# Shaping a nanobody against a Streptomyces 4'-phosphopantetheinyl transferase

The surface this nanobody covers is a patchwork of helices, strands and loops, with oily side chains lying close to charged ones. It belongs to a 4'-phosphopantetheinyl transferase family protein from an unclassified Streptomyces.

Target sequence: MLISSGLEFSLSYSGDLVLIGAASGPIGVDVEPAPQLEVAEQLAKSLHPAECEEVETALPEDRPAVFARLWARKEAYLKGLGTGLGRDAAADDVRGDLPGWCLTDLPVDSGYAAALAVGSTAPSTLLLHRALPG

Starting nanobody: QVQLQESGGGLVQAGGSLRLSCAASGNISEIRALGWYRQAPGKEREFVAAILSDWLKSYADSVKGRFTISRDNAKNTVYLQMNSLKPEDTAVYYCASLYYDYWGQGTQVTVSS

Folding the sequences together gives this model.
């Protein structure tokens, strides 16, 4: 990113949903569809142990949504950090806030989860937009 | 619309190796989370491995330590490296979306004893 306007941006798509965030500091946004039950259960084993426990203790019909919520928060956080270098998905517990970061669930259509991560002092602006496929 | 095309199957001796490929095309947002499943004759389709990102991968217990899933984002291709193959790994292997109901046609892997 080469823009020096004082704004930071983050972009995510899923299906025909587009989520765009802007802030005067570090920001990440993410939108994820809920996976199939078996996928949610398998992938949760690779998350932070406390996150995995939250998925496993939910009712089976809720596990896809619980996983999607956790994953959207984790991706938003990792995008905000700028850690393209492969920070371990198990390293951080995104069920709550993290030092220096506010994580927020964003309202989206049923079957999806979305999240925002911003540095604690950064004001932010969000745009959720539905785009036609293609 | 997503299309998934498997390749790399074949006949191999027990203890051998194969690498499967899954080339994906279509809506980019729908092909970022792919996995491998397999179905042996007379059995139900079972999960083998999944990749959501370079750091979030998962494997069935029966293949851990022998199979490795990876992804080439520039080619939109997911790979399954299968080492130390056993006769019980014989199956049709399918590439599939983890979030959507997209499936490839499958590629046969046969491990002879």
């Amino acid at each position: 990113m080469l823009i020096s306007s004082g704004l930071e941006f983050s972009l995510s798509y899923s299906g025909d949903l587009v989520l765009i965030g802007a802030a005067s500091g570090p920001i990440g946004v993410d939108v994820e569809p809920a996976p199939q039950l078996e996928v949610a259960e398998q992938l949760a084993k690779s998350l932070h142990p406390a996150e995995c426990e939250e998925v496993e203790t939910a009712l089976p019909e809720d596990r896809p949504a619980v996983f999607a919520r956790l994953w959207a928060r984790k991706e938003a956080y990792l995008k905000g950090l700028g850690t393209g270098l492969g920070r371990d998905a198990a390293a951080d517990d995104v069920r709550g806030d993290l030092p220096g970061w506010c994580l927020t669930d964003l309202p989206v259509d049923s079957g999806y989860a979305a999240a925002l991560a911003v540095g604690s002092t950064a004001p932010s602006t969000l745009l959720l937009h539905r785009a036609l496929p293609g | 619309q997503v299309q998934l095309q498997e390749s790399g199957g074949g006949l191999v001796q027990a203890g051998g190796s194969l690498r499967l490929s899954c080339a994906a095309s279509g809506n980019i947002s729908e092909i970022r989370a792919l996995g491998w499943y397999r179905q042996a004759p007379g059995k139900e389709r079972e999960f083998v491995a999944a990749i959501l990102s370079d750091w979030l991968k998962s494997y069935a217990d029966s293949v851990k330590g022998r199979f490795t899933i990876s992804r080439d984002n520039a080619k939109n291709t997911v790979y399954l490296q299968m080492n130390s193959l056993k006769p019980e790994d014989t199956a049709v292997y399918y590439c599939a979306s983890l979030y959507y109901d997209y499936w490839g046609q499958g590629t046969q892997v046969t491990v002879s004893s």

Every structure and every effect on binding described here is computed rather than measured. Each trial mutates the parent, meaning the best design so far, and is judged against it.

## CDR2 and its neighbouring loops

Should Ala50Arg be considered a downgrade from the parent? Yes, it is a predicted downgrade, and it is dropped. Ala50 in CDR2 only grazes target Leu43, whereas arginine rests against it and hydrogen bonds to target Ser46. The binder shifts, gaining backbone hydrogen bonds to target Arg87 and Ala89, while its framework Phe47 leaves target Gln42. Fitting in the long, charged side chain may cost more than the new bonds return.

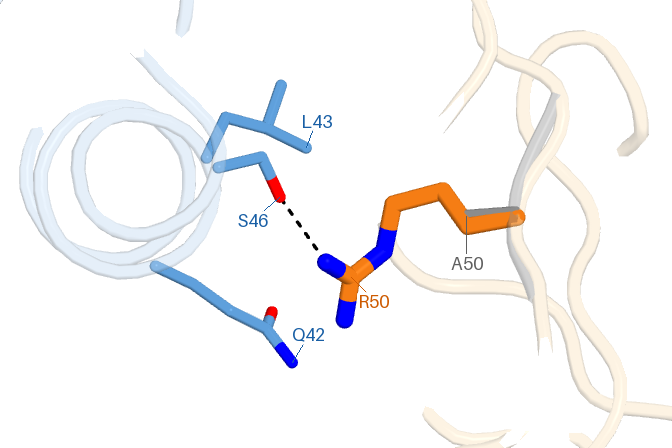
Ala50Arg near target Gln42, Leu43 and Ser46, with the old binder laid onto the new pose, the old side chain gray, the new one orange and target residues blue. In every panel, a dashed line is a polar contact in that particular model; only those that persist from model to model count as bonds in the text.

Does Ser29Leu/Ser58Val leave binding unchanged? No, predicted binding goes down, and the parent stays. Ser29 in CDR1 lies against target Tyr13, while Ser58 in CDR2 touches target Leu43 and hydrogen bonds to the backbone of target Gln42. Valine's side chain cannot make that bond, but the variant has no reliable placement, and neither mutation can be blamed alone.

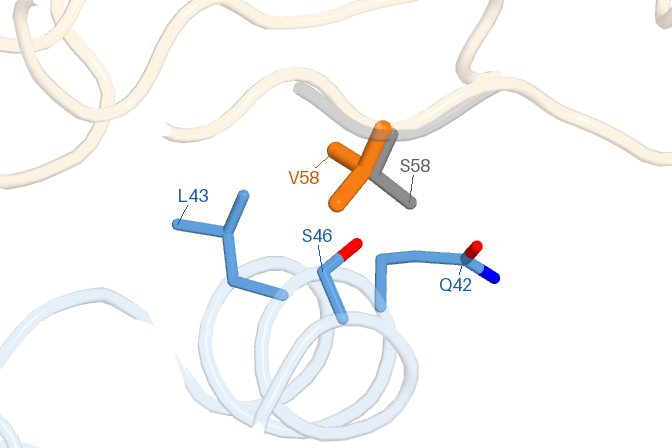
Ser58Val near target Gln42, Leu43 and Ser46, with the variant laid onto the earlier design's pose.

In which direction does Leu98Glu shift affinity? Sharply downward, by prediction, so it is discarded. Leu98 in CDR3 sits against target Val39, and with glutamate the complex cannot be modelled with confidence. A likely reason is the cost of putting a negative charge against an oily side chain.

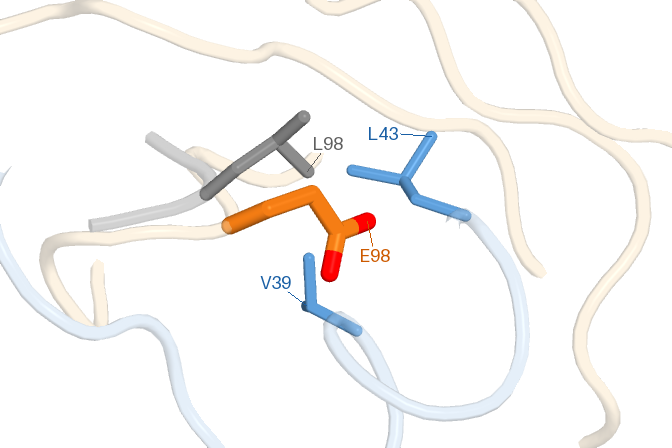
Leu98Glu beside target Val39 and Leu43.

Is there any binding penalty from Leu52Ile? None is predicted, and no bonus either, so the parent remains. In CDR2, isoleucine keeps leucine's contact with target Trp71 and adds target Leu43, while binder Arg32 loses its hydrogen bond to the backbone of target Val31. These similarly sized hydrophobic residues seem interchangeable here.

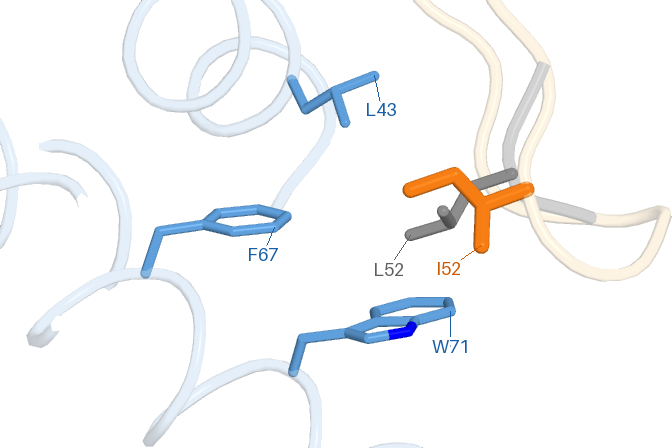
Leu52Ile among target Leu43, Phe67 and Trp71.

True or false: would Leu98Ser outperform the parent? False, the two tie in predicted binding, and leucine stays. Serine still meets target Val39, and its backbone bonds to that of target Gln36. Binder Arg32 also picks up target Tyr13 and Pro33. A large hydrophobic residue appears unnecessary here, which suggests that glutamate's trouble is its charge.

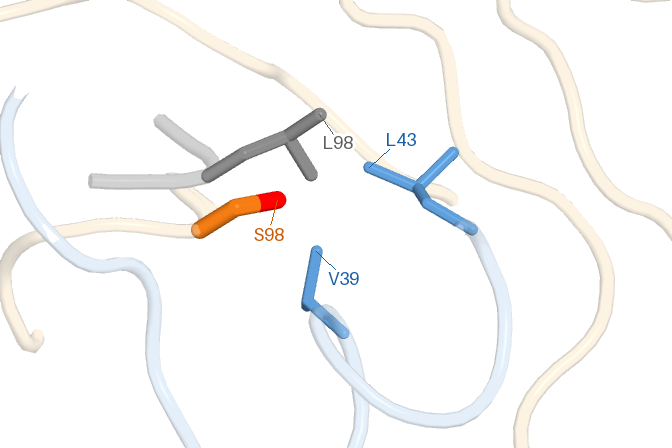
Leu98Ser beside target Val39 and Leu43.

How does Lys57Arg/Tyr99Asp compare with the parent? It matches it closely in predicted affinity and is not kept. CDR2 position 57 bonds to target Ser46 through its own backbone, with either side chain. In CDR3, Asp99 exchanges tyrosine's packing against target Pro33 and Pro35 for a backbone hydrogen bond to target Gln36. Binder Leu98 and Tyr100 also engage that glutamine, and binder Arg32 gains a salt bridge to target Asp30, perhaps offsetting the lost ring.

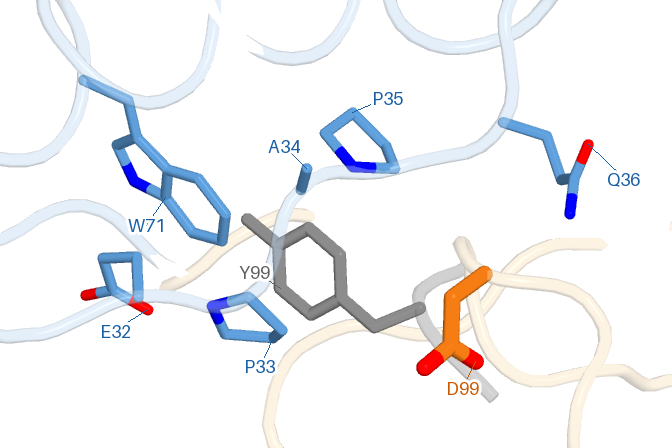
Tyr99Asp near target Glu32, Pro33, Pro35, Gln36 and Trp71.

Is Tyr99Ser a step down from the parent? Yes, modelled binding is weaker, and tyrosine is retained. Serine gives up target Pro33 and Pro35 and only brushes target Gln36, while binder Leu56 loses target Trp71. Aromatic rings pack well against prolines, and here the loss seems to lack the compensation seen with Lys57Arg/Tyr99Asp.

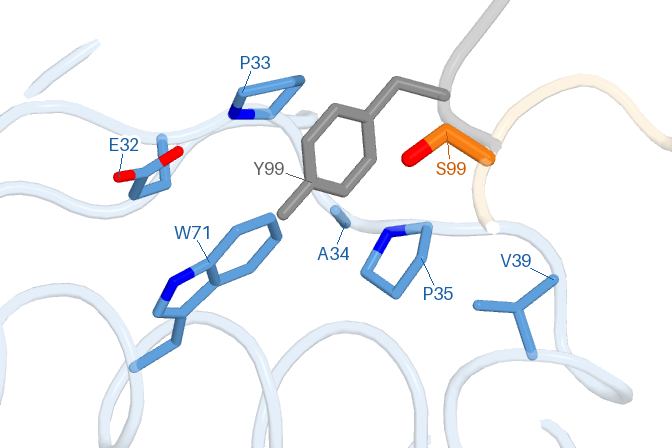
Tyr99Ser near target Glu32, Pro33, Pro35, Val39 and Trp71.

## Around target Trp71 and Glu75

Does binding stay the same with Leu52Trp/Ser53Leu? No, it is predicted to fall steeply, and the pair is dropped. In the parent's CDR2, Leu52 leans on target Trp71 and Ser53 just reaches it. The variant finds no dependable binding arrangement. Crowding is plausible because both residues grow, though their effects cannot be separated.

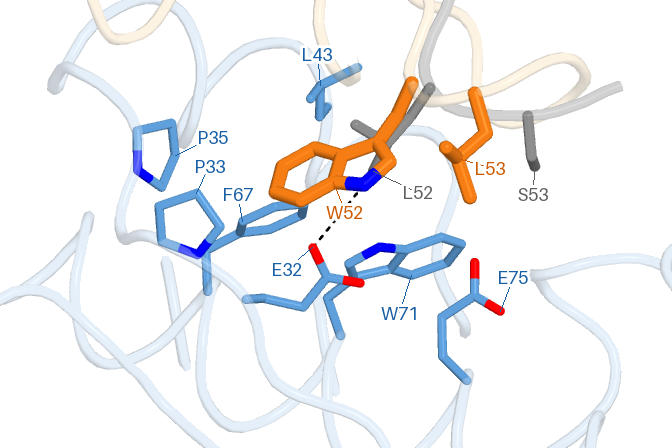
Leu52Trp/Ser53Leu with target residues including Leu43, Phe67, Trp71 and Glu75.

Which way does Ser53Asp/Ser58Thr move affinity? Neither way, by prediction, so the parent holds. Where Ser53 skims target Trp71, aspartate lies near the like charge of target Glu75. Thr58 preserves serine's bond to the backbone of target Gln42 and its contact with target Leu43, and adds packing against the glutamine. Repulsion and extra packing may cancel, or both may matter little.

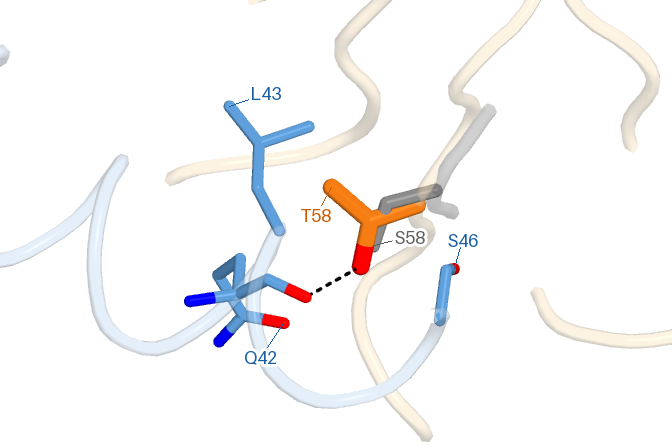
Ser58Thr beside target Gln42, Leu43 and Ser46.

Does Leu52Ser carry any binding penalty? None; it brings a large predicted bonus and becomes the parent. Serine replaces leucine's contact with target Trp71 by a hydrogen bond to target Glu75, and the binder shifts. Its Arg32 gains a salt bridge to target Asp30 and a bond to the backbone of target Tyr13, and its Phe47 reaches target Leu43, although its Trp55 leaves target Leu78. A small hydroxyl-bearing residue probably suits the nearby acid and permits a fit that leucine and isoleucine do not.

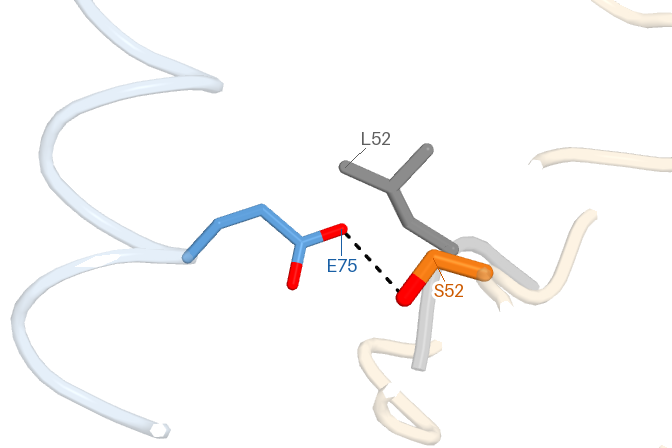
Leu52Ser and target Glu75, with the old binder laid onto the new pose.

## The acidic strand and the helical face

Is it true that Arg32Leu would outperform this parent? No, it is expected to bind less well and is set aside. Arg32 in CDR1 forms salt bridges with target Asp30 and Glu32 and hydrogen bonds to the target backbone at Tyr13 and Val31. Leucine hardly reaches target Glu32, and presumably lacks the length and positive charge this acidic strand favors.

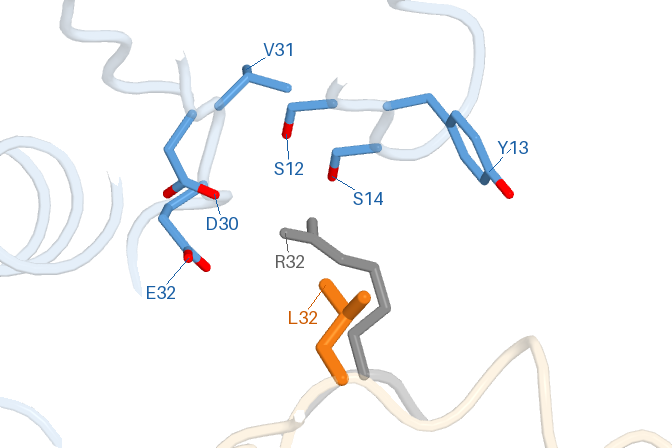
Arg32Leu near target Tyr13, Asp30, Val31 and Glu32.

How does Leu56Thr measure up to the parent? It falls far short in predicted affinity, and leucine stays. Leu56 in CDR2 nestles among target Trp71, Lys74, Glu75, Leu78 and Ala89. Threonine keeps the tryptophan and alanine contacts and hydrogen bonds to the glutamate, but loses the rest, while binder Tyr99 lets go of target Glu32. The new bond apparently cannot make up for a poorly filled pocket.

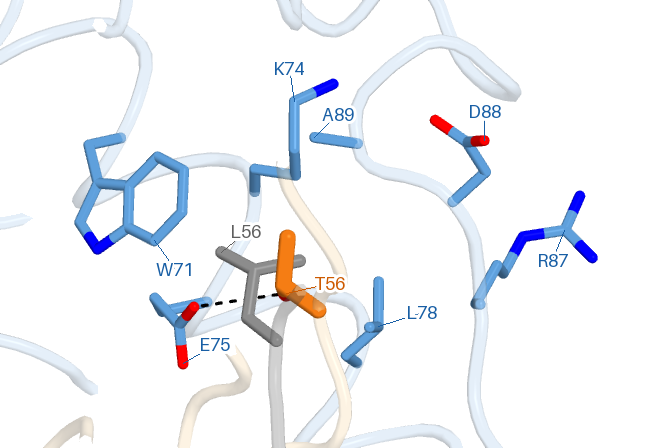
Leu56Thr among target Trp71, Lys74, Glu75, Leu78 and Ala89.

Should Leu56Gln count as a downgrade? Yes, a large one by prediction, and the parent is unchanged. Leucine's seat between target Trp71, Leu78 and their neighbours gives way to a complex too uncertain to interpret. Glutamine is longer than threonine yet also fares badly, suggesting that the pocket needs hydrophobic character and that reach is not enough.

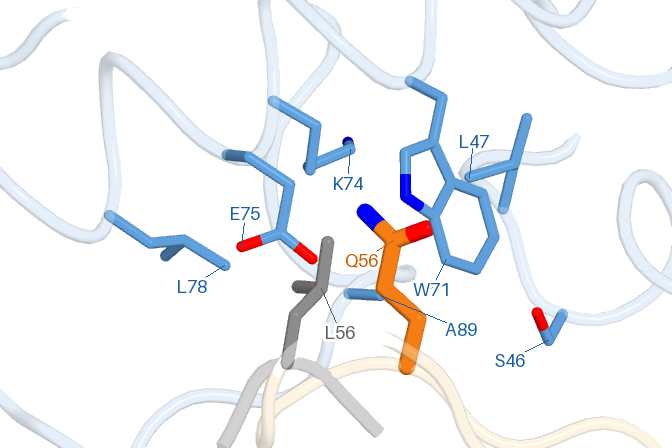
Leu56Gln with target residues including Trp71, Lys74, Glu75, Leu78 and Ala89.

Does Ser58Leu leave binding as it is? No, predicted binding goes up, and the mutation is carried forward. In this parent, Ser58 hydrogen bonds to target Ser46 and touches target Trp71. Leucine presses against both and extends to target Ala89. The backbone of binder Tyr59 now bonds to target Ser46, and framework Lys64 forms a salt bridge with target Asp88, although binder Tyr99 loses its bonds to target Glu32 and Trp71. Broader packing plausibly explains the gain. The earlier valine is no direct comparison, being shorter and tested with another mutation before the binder shifted.

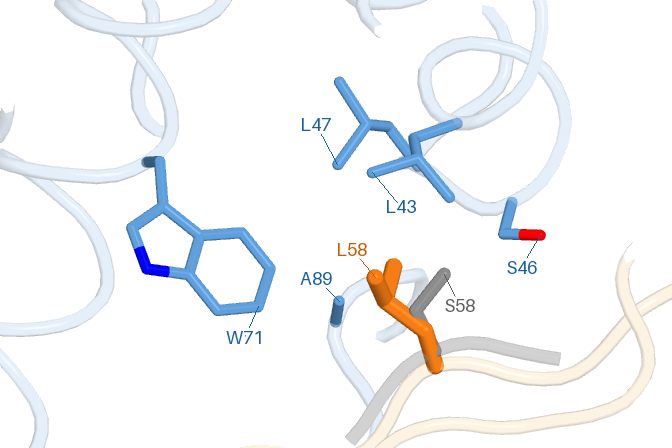
Ser58Leu among target Leu43, Ser46, Leu47, Trp71 and Ala89.

In which direction does Arg32Tyr take affinity? Downward, as computed, so arginine stays. In the current parent, Arg32 makes a salt bridge with target Glu32 and contacts target Pro33. Tyrosine both packs and hydrogen bonds with target Glu32 and Trp71, while binder Leu98 loses that tryptophan. Together with Arg32Leu, this suggests that neutral contacts do not replace the positive charge.

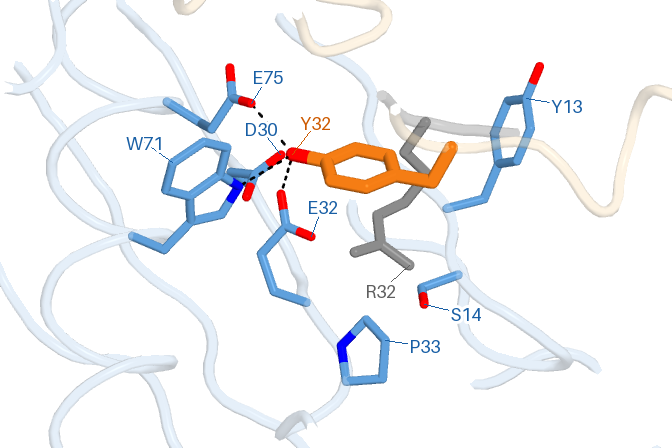
Arg32Tyr near target Tyr13, Asp30, Glu32, Pro33 and Trp71.

Is there a binding penalty from Ala33Leu/Ser53Val? None; the pair is a predicted bonus and is kept. In CDR1, Ala33 has no lasting contact with the target, and leucine only skims target Leu43 and Trp71. CDR2 position 53 makes no consistent contact before or after. Framework Tyr37 gains a hydrogen bond to target Gln42 and binder Asp54 meets target Glu75, while CDR3 gives up some contacts. These changes do not clearly explain the gain, and neither mutation can take the credit alone.

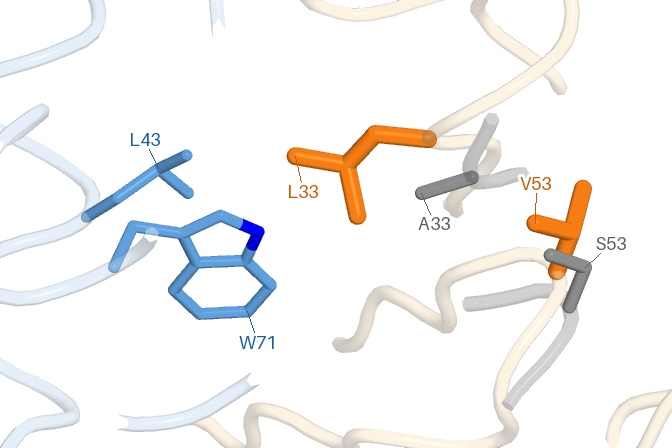
Ala33Leu/Ser53Val with target Leu43 and Trp71.

## The interface as a whole

The best design carries Ala33Leu/Leu52Ser/Ser53Val/Ser58Leu. Its interface is modelled with confidence, and it is predicted to bind far better than the starting nanobody.

Final sequence: QVQLQESGGGLVQAGGSLRLSCAASGNISEIRLLGWYRQAPGKEREFVAAISVDWLKLYADSVKGRFTISRDNAKNTVYLQMNSLKPEDTAVYYCASLYYDYWGQGTQVTVSS

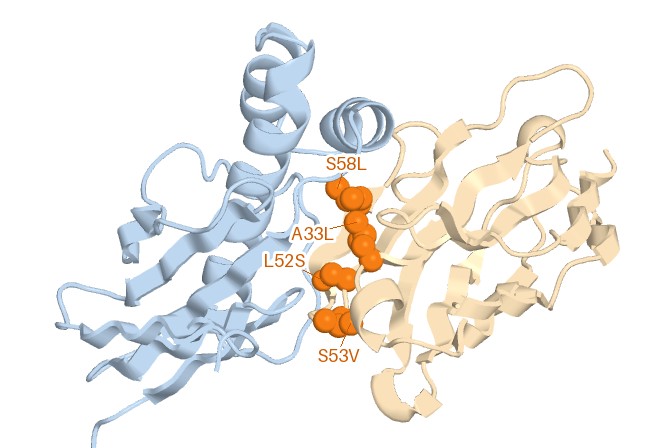
The whole final complex, with the target pale blue, the binder pale orange and the side chains that differ from the start as orange spheres.

What does this target want from a binder? The predictions favor an interface centred on CDR2, with hydrophobic leucines at binder positions 56 and 58 against target Trp71 and Ala89, and a small serine at 52 bonding to target Glu75. Binder Trp55 and Lys57 hold the target loop around Arg87 through backbone hydrogen bonds. Beyond CDR2, the predictions favor a positive Arg32 facing target Asp30 and Glu32, and a ring at binder position 99 against target Pro33 and Pro35 unless other contacts compensate. Binder Leu33 and Val53 are supported only as a pair.

On the binder, the predictions argue against polar residues at 56, neutral ones at 32, glutamate at 98, arginine at 50, and tryptophan at 52 combined with leucine at 53. They also caution against judging a mutation by its new hydrogen bonds, which may be worth less than the packing or charge it gives up.